# Fitting a nanobody to a mixed polar and hydrophobic surface

The chemical problem at this site on a probable chorismate pyruvate-lyase from Kerstersia was that acidic, basic and hydrophobic side chains lay close together. Covering nonpolar surface is generally favorable, but polar groups that lose their water need new partners. All structures and binding outcomes described here were computed, and none was measured.

Target sequence: MWNTCLPFPLSDLQAQWLPLPGSLTRALRALGAFHLEILHEGCAHPNPDEAQALGIGTDSQCWLREVLMSVDGTHAVIGRSLTPDIPDAHAWRDIRTLSDTPLGVLLYEDPRITRTPFAYARPGQGHPLAELAGQVGLLLARRSVFRVQQEPLLVAECFLPGLWEVAGRRRP

Starting nanobody: QLQLVESGGGLVQAGGSLRLSCTASGSTGAMGWFRQGPGKEREFVAVISWSGRTTYYVDSVKGRFTISRDNAKNTLYLQMNSLKSEDTAVYYCAATGLGRIGFAYWGKGTRVTVSS

Predicted structure:
């Protein structure tokens, strides 16, 4: 269940990272050698909580993008984004041209884009983020809905256990 | 309509350097460089955020190429050092713009040829 309050309990490191403002790409690059791999792109239907967040039906077609972000070869964050895939003019239609470009480079500095506050969750069995991570438990996630001209893009980020290993090594 | 014009391509020996420029006819969001080698699909090279604070590069150019921008001149740059024959391609400038997100605007490209 997604909640605007941070989940409890959290380690100090988790409490620092979950609510970090802005793009995770910059924060991850500060830890070490950053790499982004596209896991999947294509048409898909949203699950019920995603559909509700986007304000659409579960039978709606969306463009899905899923990525794995690594630091120094360690899997750190899974990204999952959805936007409705409709035939008419669509502010997010060109998102398909991004290739390996991390979404954060585009989203957080453009004044035409608004976003909801982060909501947080612990992805459980059956959740798309847990399936992508290949595990249940030890997962924390955040998401926002970004909007341009009222058109939504849902972006979720799942923090993997490897992130805490890499970020923990940087503490003085 | 936002227009992007690349310049600075040319012939260079392996190990050499070139600097590409791309001038936009107006304000942009994020900007990037893509390239298309002979017989290959167009591939991502580098991207820079509007503020210039966030950059990202494809692994094959990391450490050799530097993307930058000058928003006062509406100009994007790509400094290419330690060039290799694999870098031979047409290089395209791309940008986000008003009312569209993602790379909606593209230049016509500038050719870079790296000889041995």
């Amino acid at each position: 269940m997604w909640n605007t309050c941070l989940p409890f309990p959290l380690s100090d490191l988790q409490a620092q990272w979950l609510p970090l403002p802005g793009s995770l790409t910059r924060a991850l690059r500060a830890l070490g050698a950053f790499h982004l791999e596209i896991l999947h792109e294509g048409c898909a239907h949203p699950n019920p909580d995603e559909a509700q967040a986007l304000g659409i039906g579960t039978d709606s077609q969306c463009w899905l993008r899923e990525v794995l972000m690594s630091v120094d070869g360690t899997h750190a964050v899974i990204g999952r984004s959805l936007t409705p895939d409709i035939p008419d003019a669509h502010a997010w239609r060109d998102i398909r041209t991004l290739s390996d470009t991390p979404l954060g480079v585009l989203l957080y500095e453009d004044p035409r884009i608004t976003r909801t506050p982060f909501a947080y969750a612990r992805p459980g069995q059956g959740h798309p983020l847990a399936e992508l991570a290949g595990q249940v438990g030890l997962l924390l996630a955040r998401r926002s809905v970004f909007r341009v001209q009222q058109e939504p893009l849902l972006v979720a980020e799942c923090f993997l256990p490897g992130l805490w290993e890499v970020a923990g090594r940087r503490r003085p | 309509q936002l227009q992007l014009v690349e310049s600075g391509g040319g012939l260079v020996q392996a190990g050499g350097s070139l600097r590409l420029s791309c001038t936009a006819s107006g304000s942009t969001g994020a900007m990037g460089w893509f390239r298309q080698g002979p017989g290959k699909e167009r591939e991502f090279v580098a991207v820079i955020s509007w503020s210039g604070r966030t950059t990202y590069y494809v692994d094959s150019v990391k450490g050799r190429f530097t993307i930058s921008r000058d928003n006062a001149k509406n100009t994007l740059y790509l400094q290419m050092n330690s060039l290799k024959s694999e870098d031979t391609a047409v290089y395209y400038c791309a940008a986000t713009g008003l009312g569209r997100i993602g790379f909606a605007y593209w230049g016509k490209g500038t050719r870079v040829t790296v000889s041995s």

Residues are numbered sequentially along each chain, without an antibody numbering scheme. Each variant was made from the best design so far and compared with it.

## Position 53 in CDR2

R53S, in the binder's second complementarity-determining loop (CDR2), left predicted affinity about the same. Neither the starting design nor the variant could be placed reliably on the target, so there were no contacts to compare. Arginine stayed.

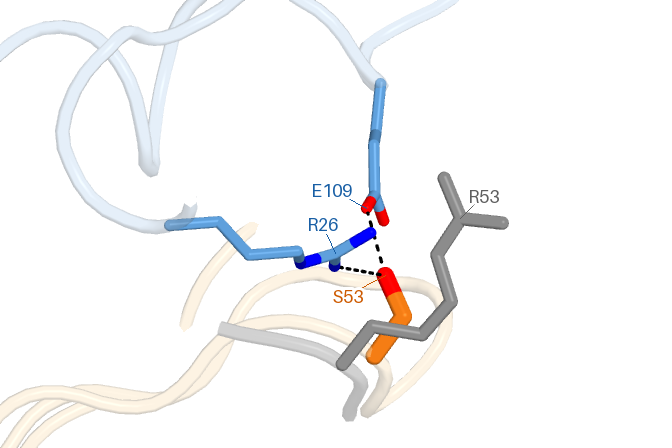
R53S with target R26 and E109; close-ups show the old side chain in gray, the new one in orange and target residues in blue. In every panel, a dashed line is a polar contact in that particular model; the discussion ignores those that don't recur across predictions.

R53D came out ahead in the prediction and was carried forward. The binder now had a defined position, but its aspartate lay near target E109, a like charge, which did not explain the gain. Since serine had made little difference, the benefit probably came from adding aspartate more than from removing arginine.

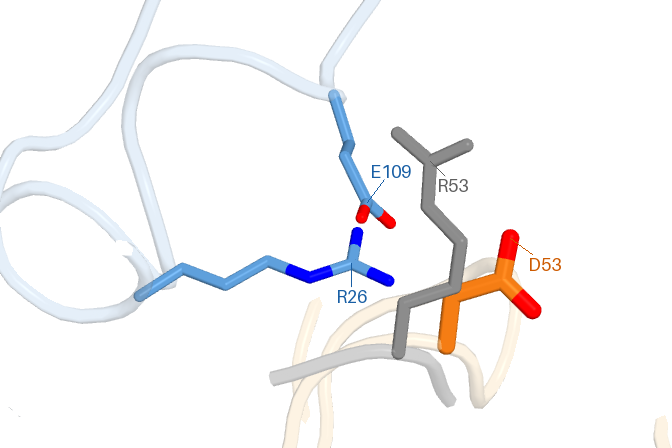
R53D with target R26 and E109.

## The CDR3 flank and the CDR2 turn

F103K, in the binder's CDR3, was predicted to weaken binding. Phenylalanine had rested against target L98 and T101 and made a backbone hydrogen bond with target T97. With lysine, no reliable binding arrangement emerged, suggesting that a flexible, charged chain was a poor substitute for the ring.

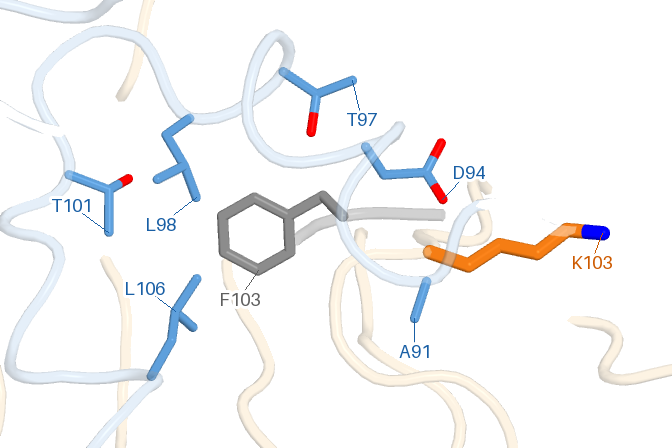
F103K laid onto the earlier pose, with target A91, D94, T97, L98, T101 and L106.

With F103Y, predicted affinity increased greatly, and the substitution was kept. Tyrosine preserved the phenylalanine's contacts while adding packing against target T97 and a hydrogen bond to target T101. Its hydroxyl plausibly suited a patch that mixed leucine with polar threonines. Elsewhere, binder F34 met target S99, binder A104 left target D94, and a backbone hydrogen bond with target R112 passed from binder G97 to binder L98.

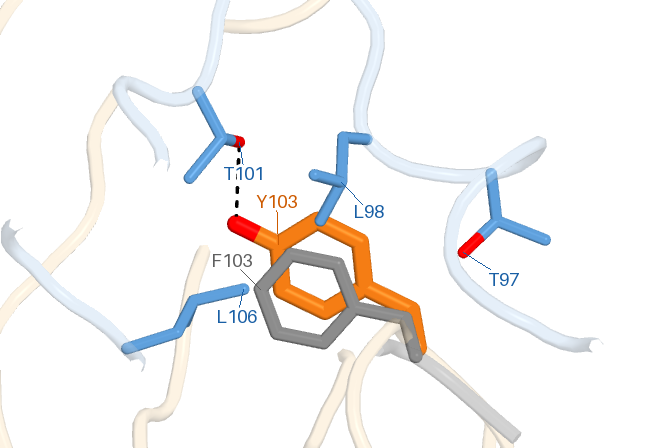
F103Y with target T97, L98, T101 and L106.

G52D, in the CDR2 turn, came out behind in the prediction. Glycine had made no steady contact, whereas aspartate formed a salt bridge with target R26 but also approached the acidic target E109. Binder F34 lost target S99, and binder L98 lost its hydrogen bond with target R112. Repulsion or a disturbed turn may have outweighed the new ion pair.

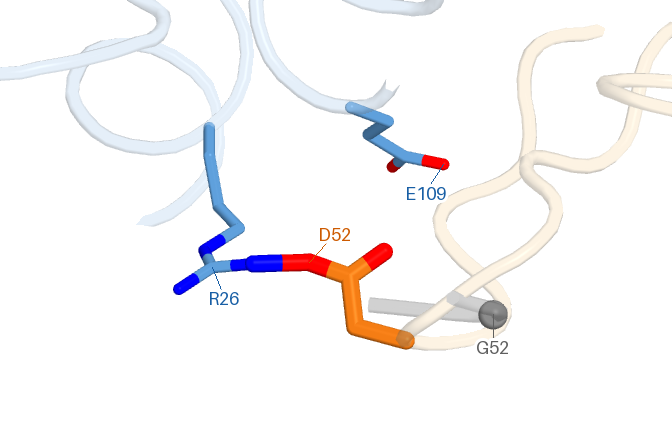
G52D with target R26 and E109.

## CDR3 from position 98 to 103

I101P was predicted to boost binding greatly and joined R53D/F103Y in the best design so far. Isoleucine had made backbone-to-backbone hydrogen bonds with target A91 and I95 and touched target W92, L106 and I113. Proline, which has no amide hydrogen, lacked those bonds and nestled against target W92, I113 and V148. Binder L98 also lost its packing and hydrogen bond with target R112. A compact hydrophobic fit and a stiffer loop may have more than repaid these losses.

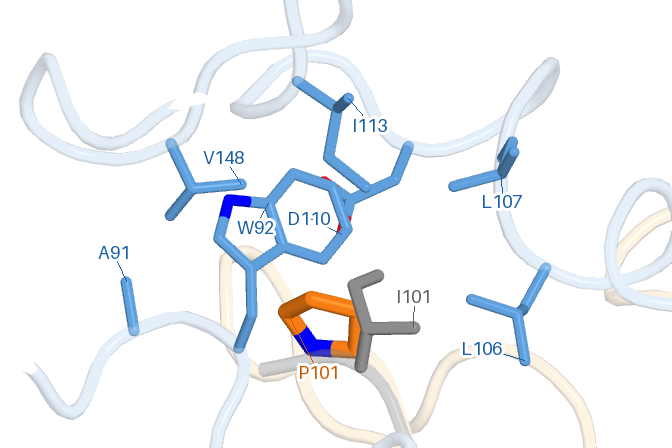
I101P amid target A91, W92, L106, I113 and V148.

Predicted affinity decreased sharply with G102Y. Glycine had only grazed target D94, I95, T97, L98 and L106. Tyrosine leaned on target D94, and the salt bridge between that aspartate and binder R100 disappeared. The glycine's faint contacts probably marked a space too tight for a ring.

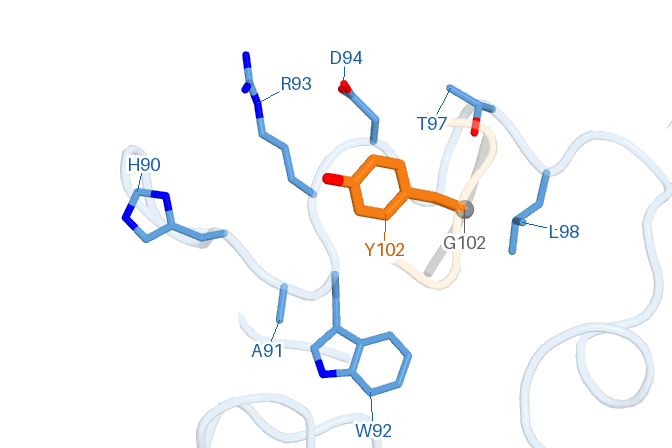
G102Y with target W92, D94, T97 and L98.

G99S came out far behind in the prediction. Glycine's backbone hydrogen bond with target D110 gave way to glancing contacts with target A91, R112, V148 and Q149. In CDR2, binder D53 lost a salt bridge it had by then formed with target R26, and binder T54 left target T25. New contacts from binder S49 to target E109 and binder L98 to target R112 apparently did not compensate.

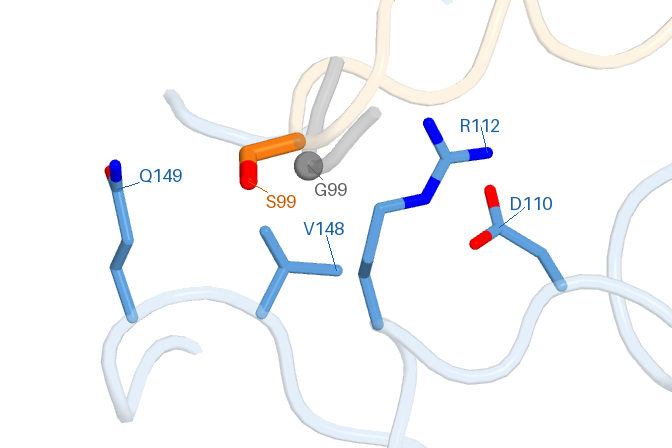
G99S with target D110, R112, V148 and Q149.

The reversion Y103F was predicted to diminish binding greatly. Phenylalanine retained the backbone hydrogen bond and the packing against target T97, L98 and T101, but lost the hydrogen bond to T101. Binder F34 left target S99, while binder A104 regained target D94. Comparisons in both directions thus pointed to the value of the tyrosine hydroxyl.

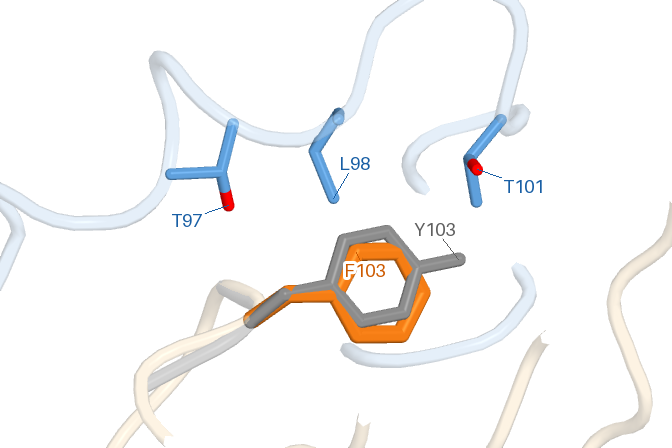
Y103F with target T97, L98 and T101.

With L98P in the binder, predicted affinity decreased steeply. The leucine had only brushed target D110, P111 and R112, yet the proline variant could not be positioned with confidence. Lost packing seemed an unlikely cause; proline may instead have restricted the backbone to an unsuitable shape.

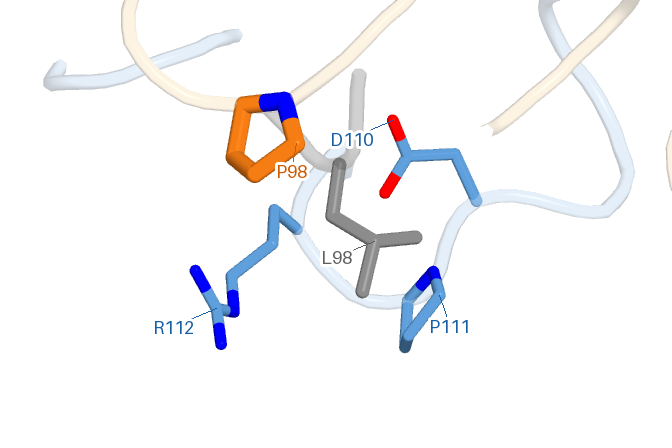
Binder L98P laid onto the earlier pose, with target D110, P111 and R112.

G99A was predicted to weaken binding severely. Alanine touched target R112 and binder S49 gained a hydrogen bond to target E109, but the backbone bond with target D110 was gone again. Even one methyl group seemed too much, whether through crowding or through limits on backbone angles.

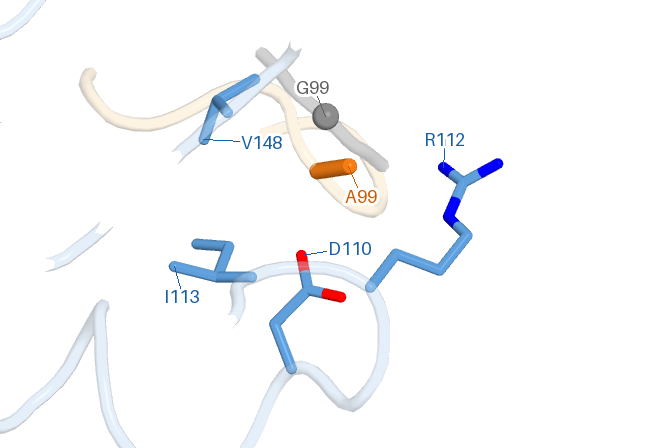
G99A with target D110, R112, I113 and V148.

## CDR2, CDR3 and their edges

D53M, in CDR2, came out behind in the prediction. Aspartate had both packed against target R26 and paired with its charge, whereas methionine kept only the packing. The salt bridge therefore appeared to be worth more than relief from the nearby negative charge of target E109.

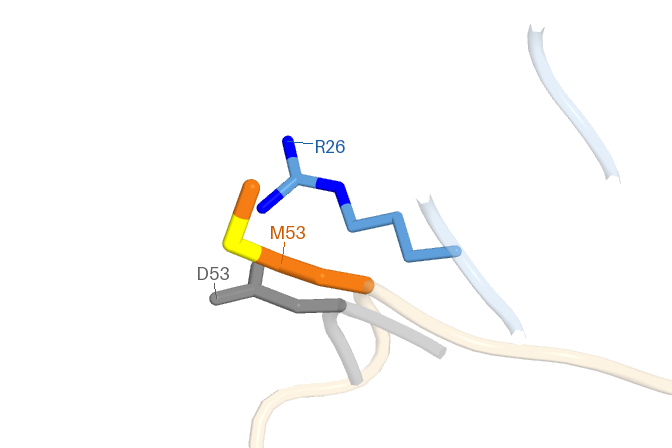
D53M with target R26.

P101W, in CDR3, was predicted to diminish binding. Tryptophan kept proline's contacts with target W92, I113 and V148, reached target A91 and R112, and hydrogen-bonded to target D110. However, binder G99 lost its own bond with D110. The larger residue may have gained its contacts at the expense of loop geometry.

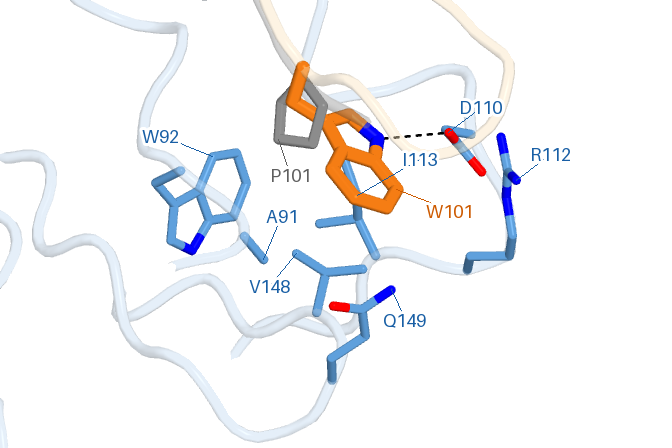
P101W with target A91, W92, D110, R112, I113 and V148.

Predicted affinity was essentially unchanged by A104V, near the end of CDR3. Valine pressed against target D94, which alanine had scarcely reached, and binder W50 gained packing with target E109. Nonpolar contact with acidic residues probably offered little, and alanine was retained.

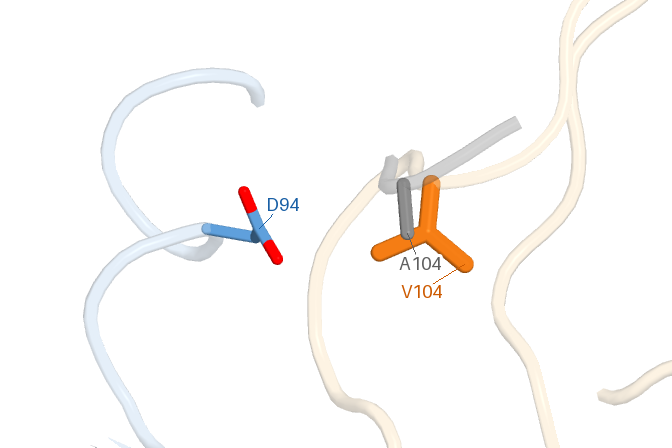
A104V with target D94.

G99I came out far behind in the prediction. The backbone hydrogen bond with target D110 was replaced by one with target R112. Binder G97 and L98 also formed backbone bonds with that arginine, and binder R100 touched target A91. Serine, alanine and isoleucine had all lost the D110 bond, suggesting that it depended on glycine and that other bonds were poor replacements.

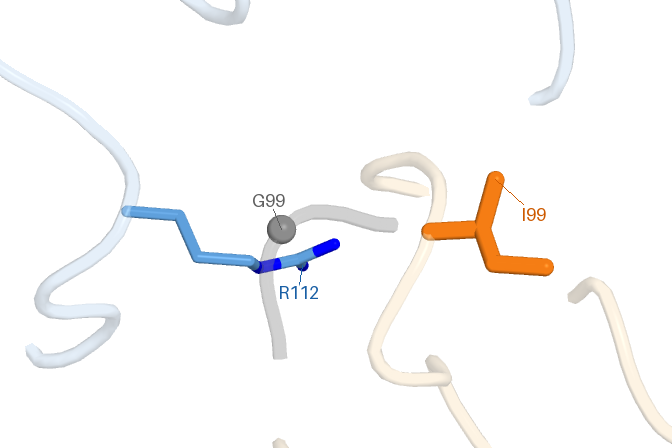
G99I with target R112, the old binder laid onto the new pose.

T54E, in CDR2, came out about level in the prediction and was not adopted. Threonine's packing against target T25 was exchanged for a hydrogen bond from glutamate to target S23, apparently a contact of similar worth.

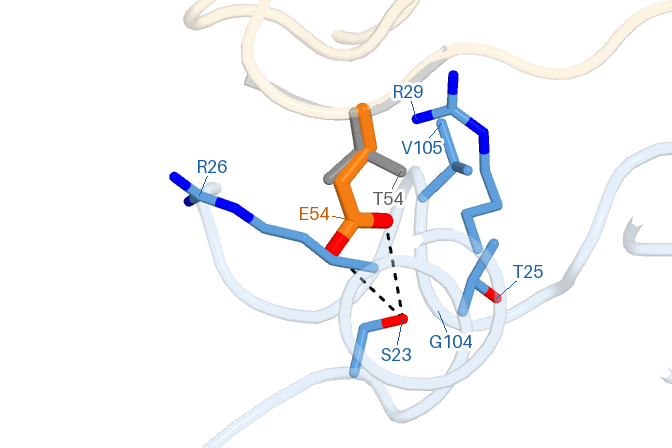
T54E with target S23, T25, R26 and R29.

A104I was predicted to weaken binding greatly. Alanine had lain at the fringe of target D94, whereas isoleucine packed against target L98 and L103, with the nanobody in a different pose. Since valine had been tolerated, the slightly longer chain may have exceeded the room available in the earlier arrangement.

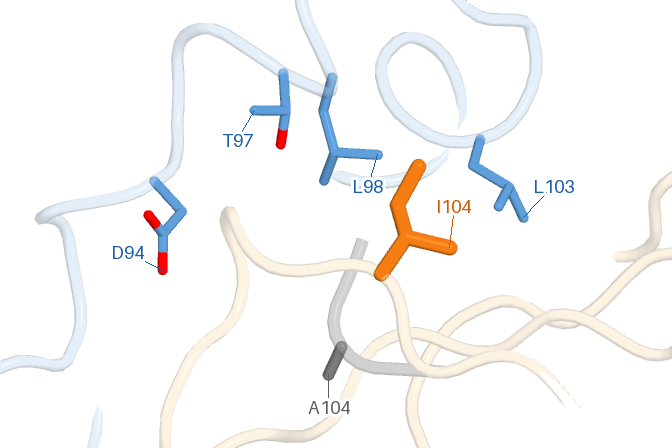
A104I with target D94, T97, L98 and L103.

With I48F, at the base of CDR2, predicted affinity decreased sharply. Isoleucine had just reached target V105, and phenylalanine made no lasting target contact. Binder S49 gained a hydrogen bond to target E109, and binder L98 packed against target R112. These contacts did not explain so large a loss; the ring may have disturbed the nanobody's own packing.

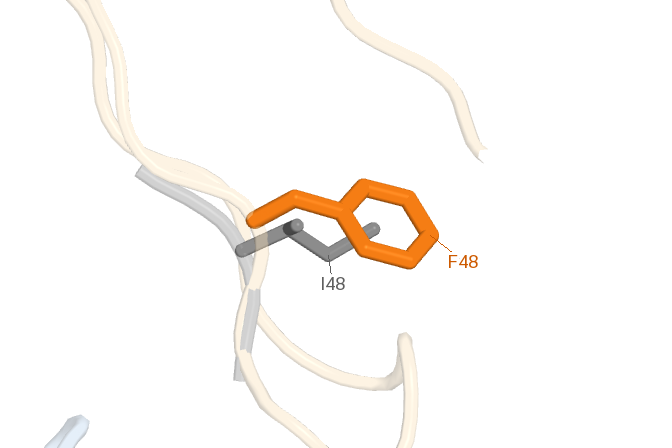
I48F, with no target residue close enough to be drawn.

## The interface as a whole

The best design overall was R53D/I101P/F103Y, which came out far ahead of the starting nanobody in the prediction and had a confidently modelled interface.

Final nanobody: QLQLVESGGGLVQAGGSLRLSCTASGSTGAMGWFRQGPGKEREFVAVISWSGDTTYYVDSVKGRFTISRDNAKNTLYLQMNSLKSEDTAVYYCAATGLGRPGYAYWGKGTRVTVSS

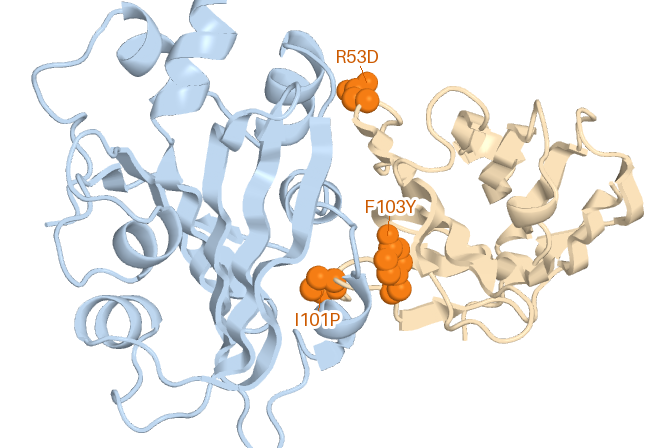
The final complex, with the target in pale blue, the binder in pale orange and the side chains changed from the start as orange spheres.

Unchanged residues supplied much of that interface, although most were never varied. Binder W50 and S51 hydrogen-bonded with target E109, and binder T55 with target R29. Binder F34, F44 and V47 together covered target S99, D100, T101 and V105, while binder Y56 lay against target F34, L36, D100 and P102.

On this foundation, the predictions favored a binder with aspartate at 53 to pair with target R26, a compact proline at 101 against target W92, I113 and V148, and tyrosine at 103 to combine ring packing with a hydrogen bond to target T101. They also favored glycine at binder position 99, preserving the backbone bond with target D110, and at 102, preserving the salt bridge from binder R100 to target D94.

The predictions argued against aspartate at binder position 52, proline at 98, lysine at 103, isoleucine at 104 and the aromatic replacements tried at 48, 101 and 102. Extra contacts often accompanied weaker predicted binding, so the surface appeared to reward well-matched side chains mainly when CDR3 could keep its close fit.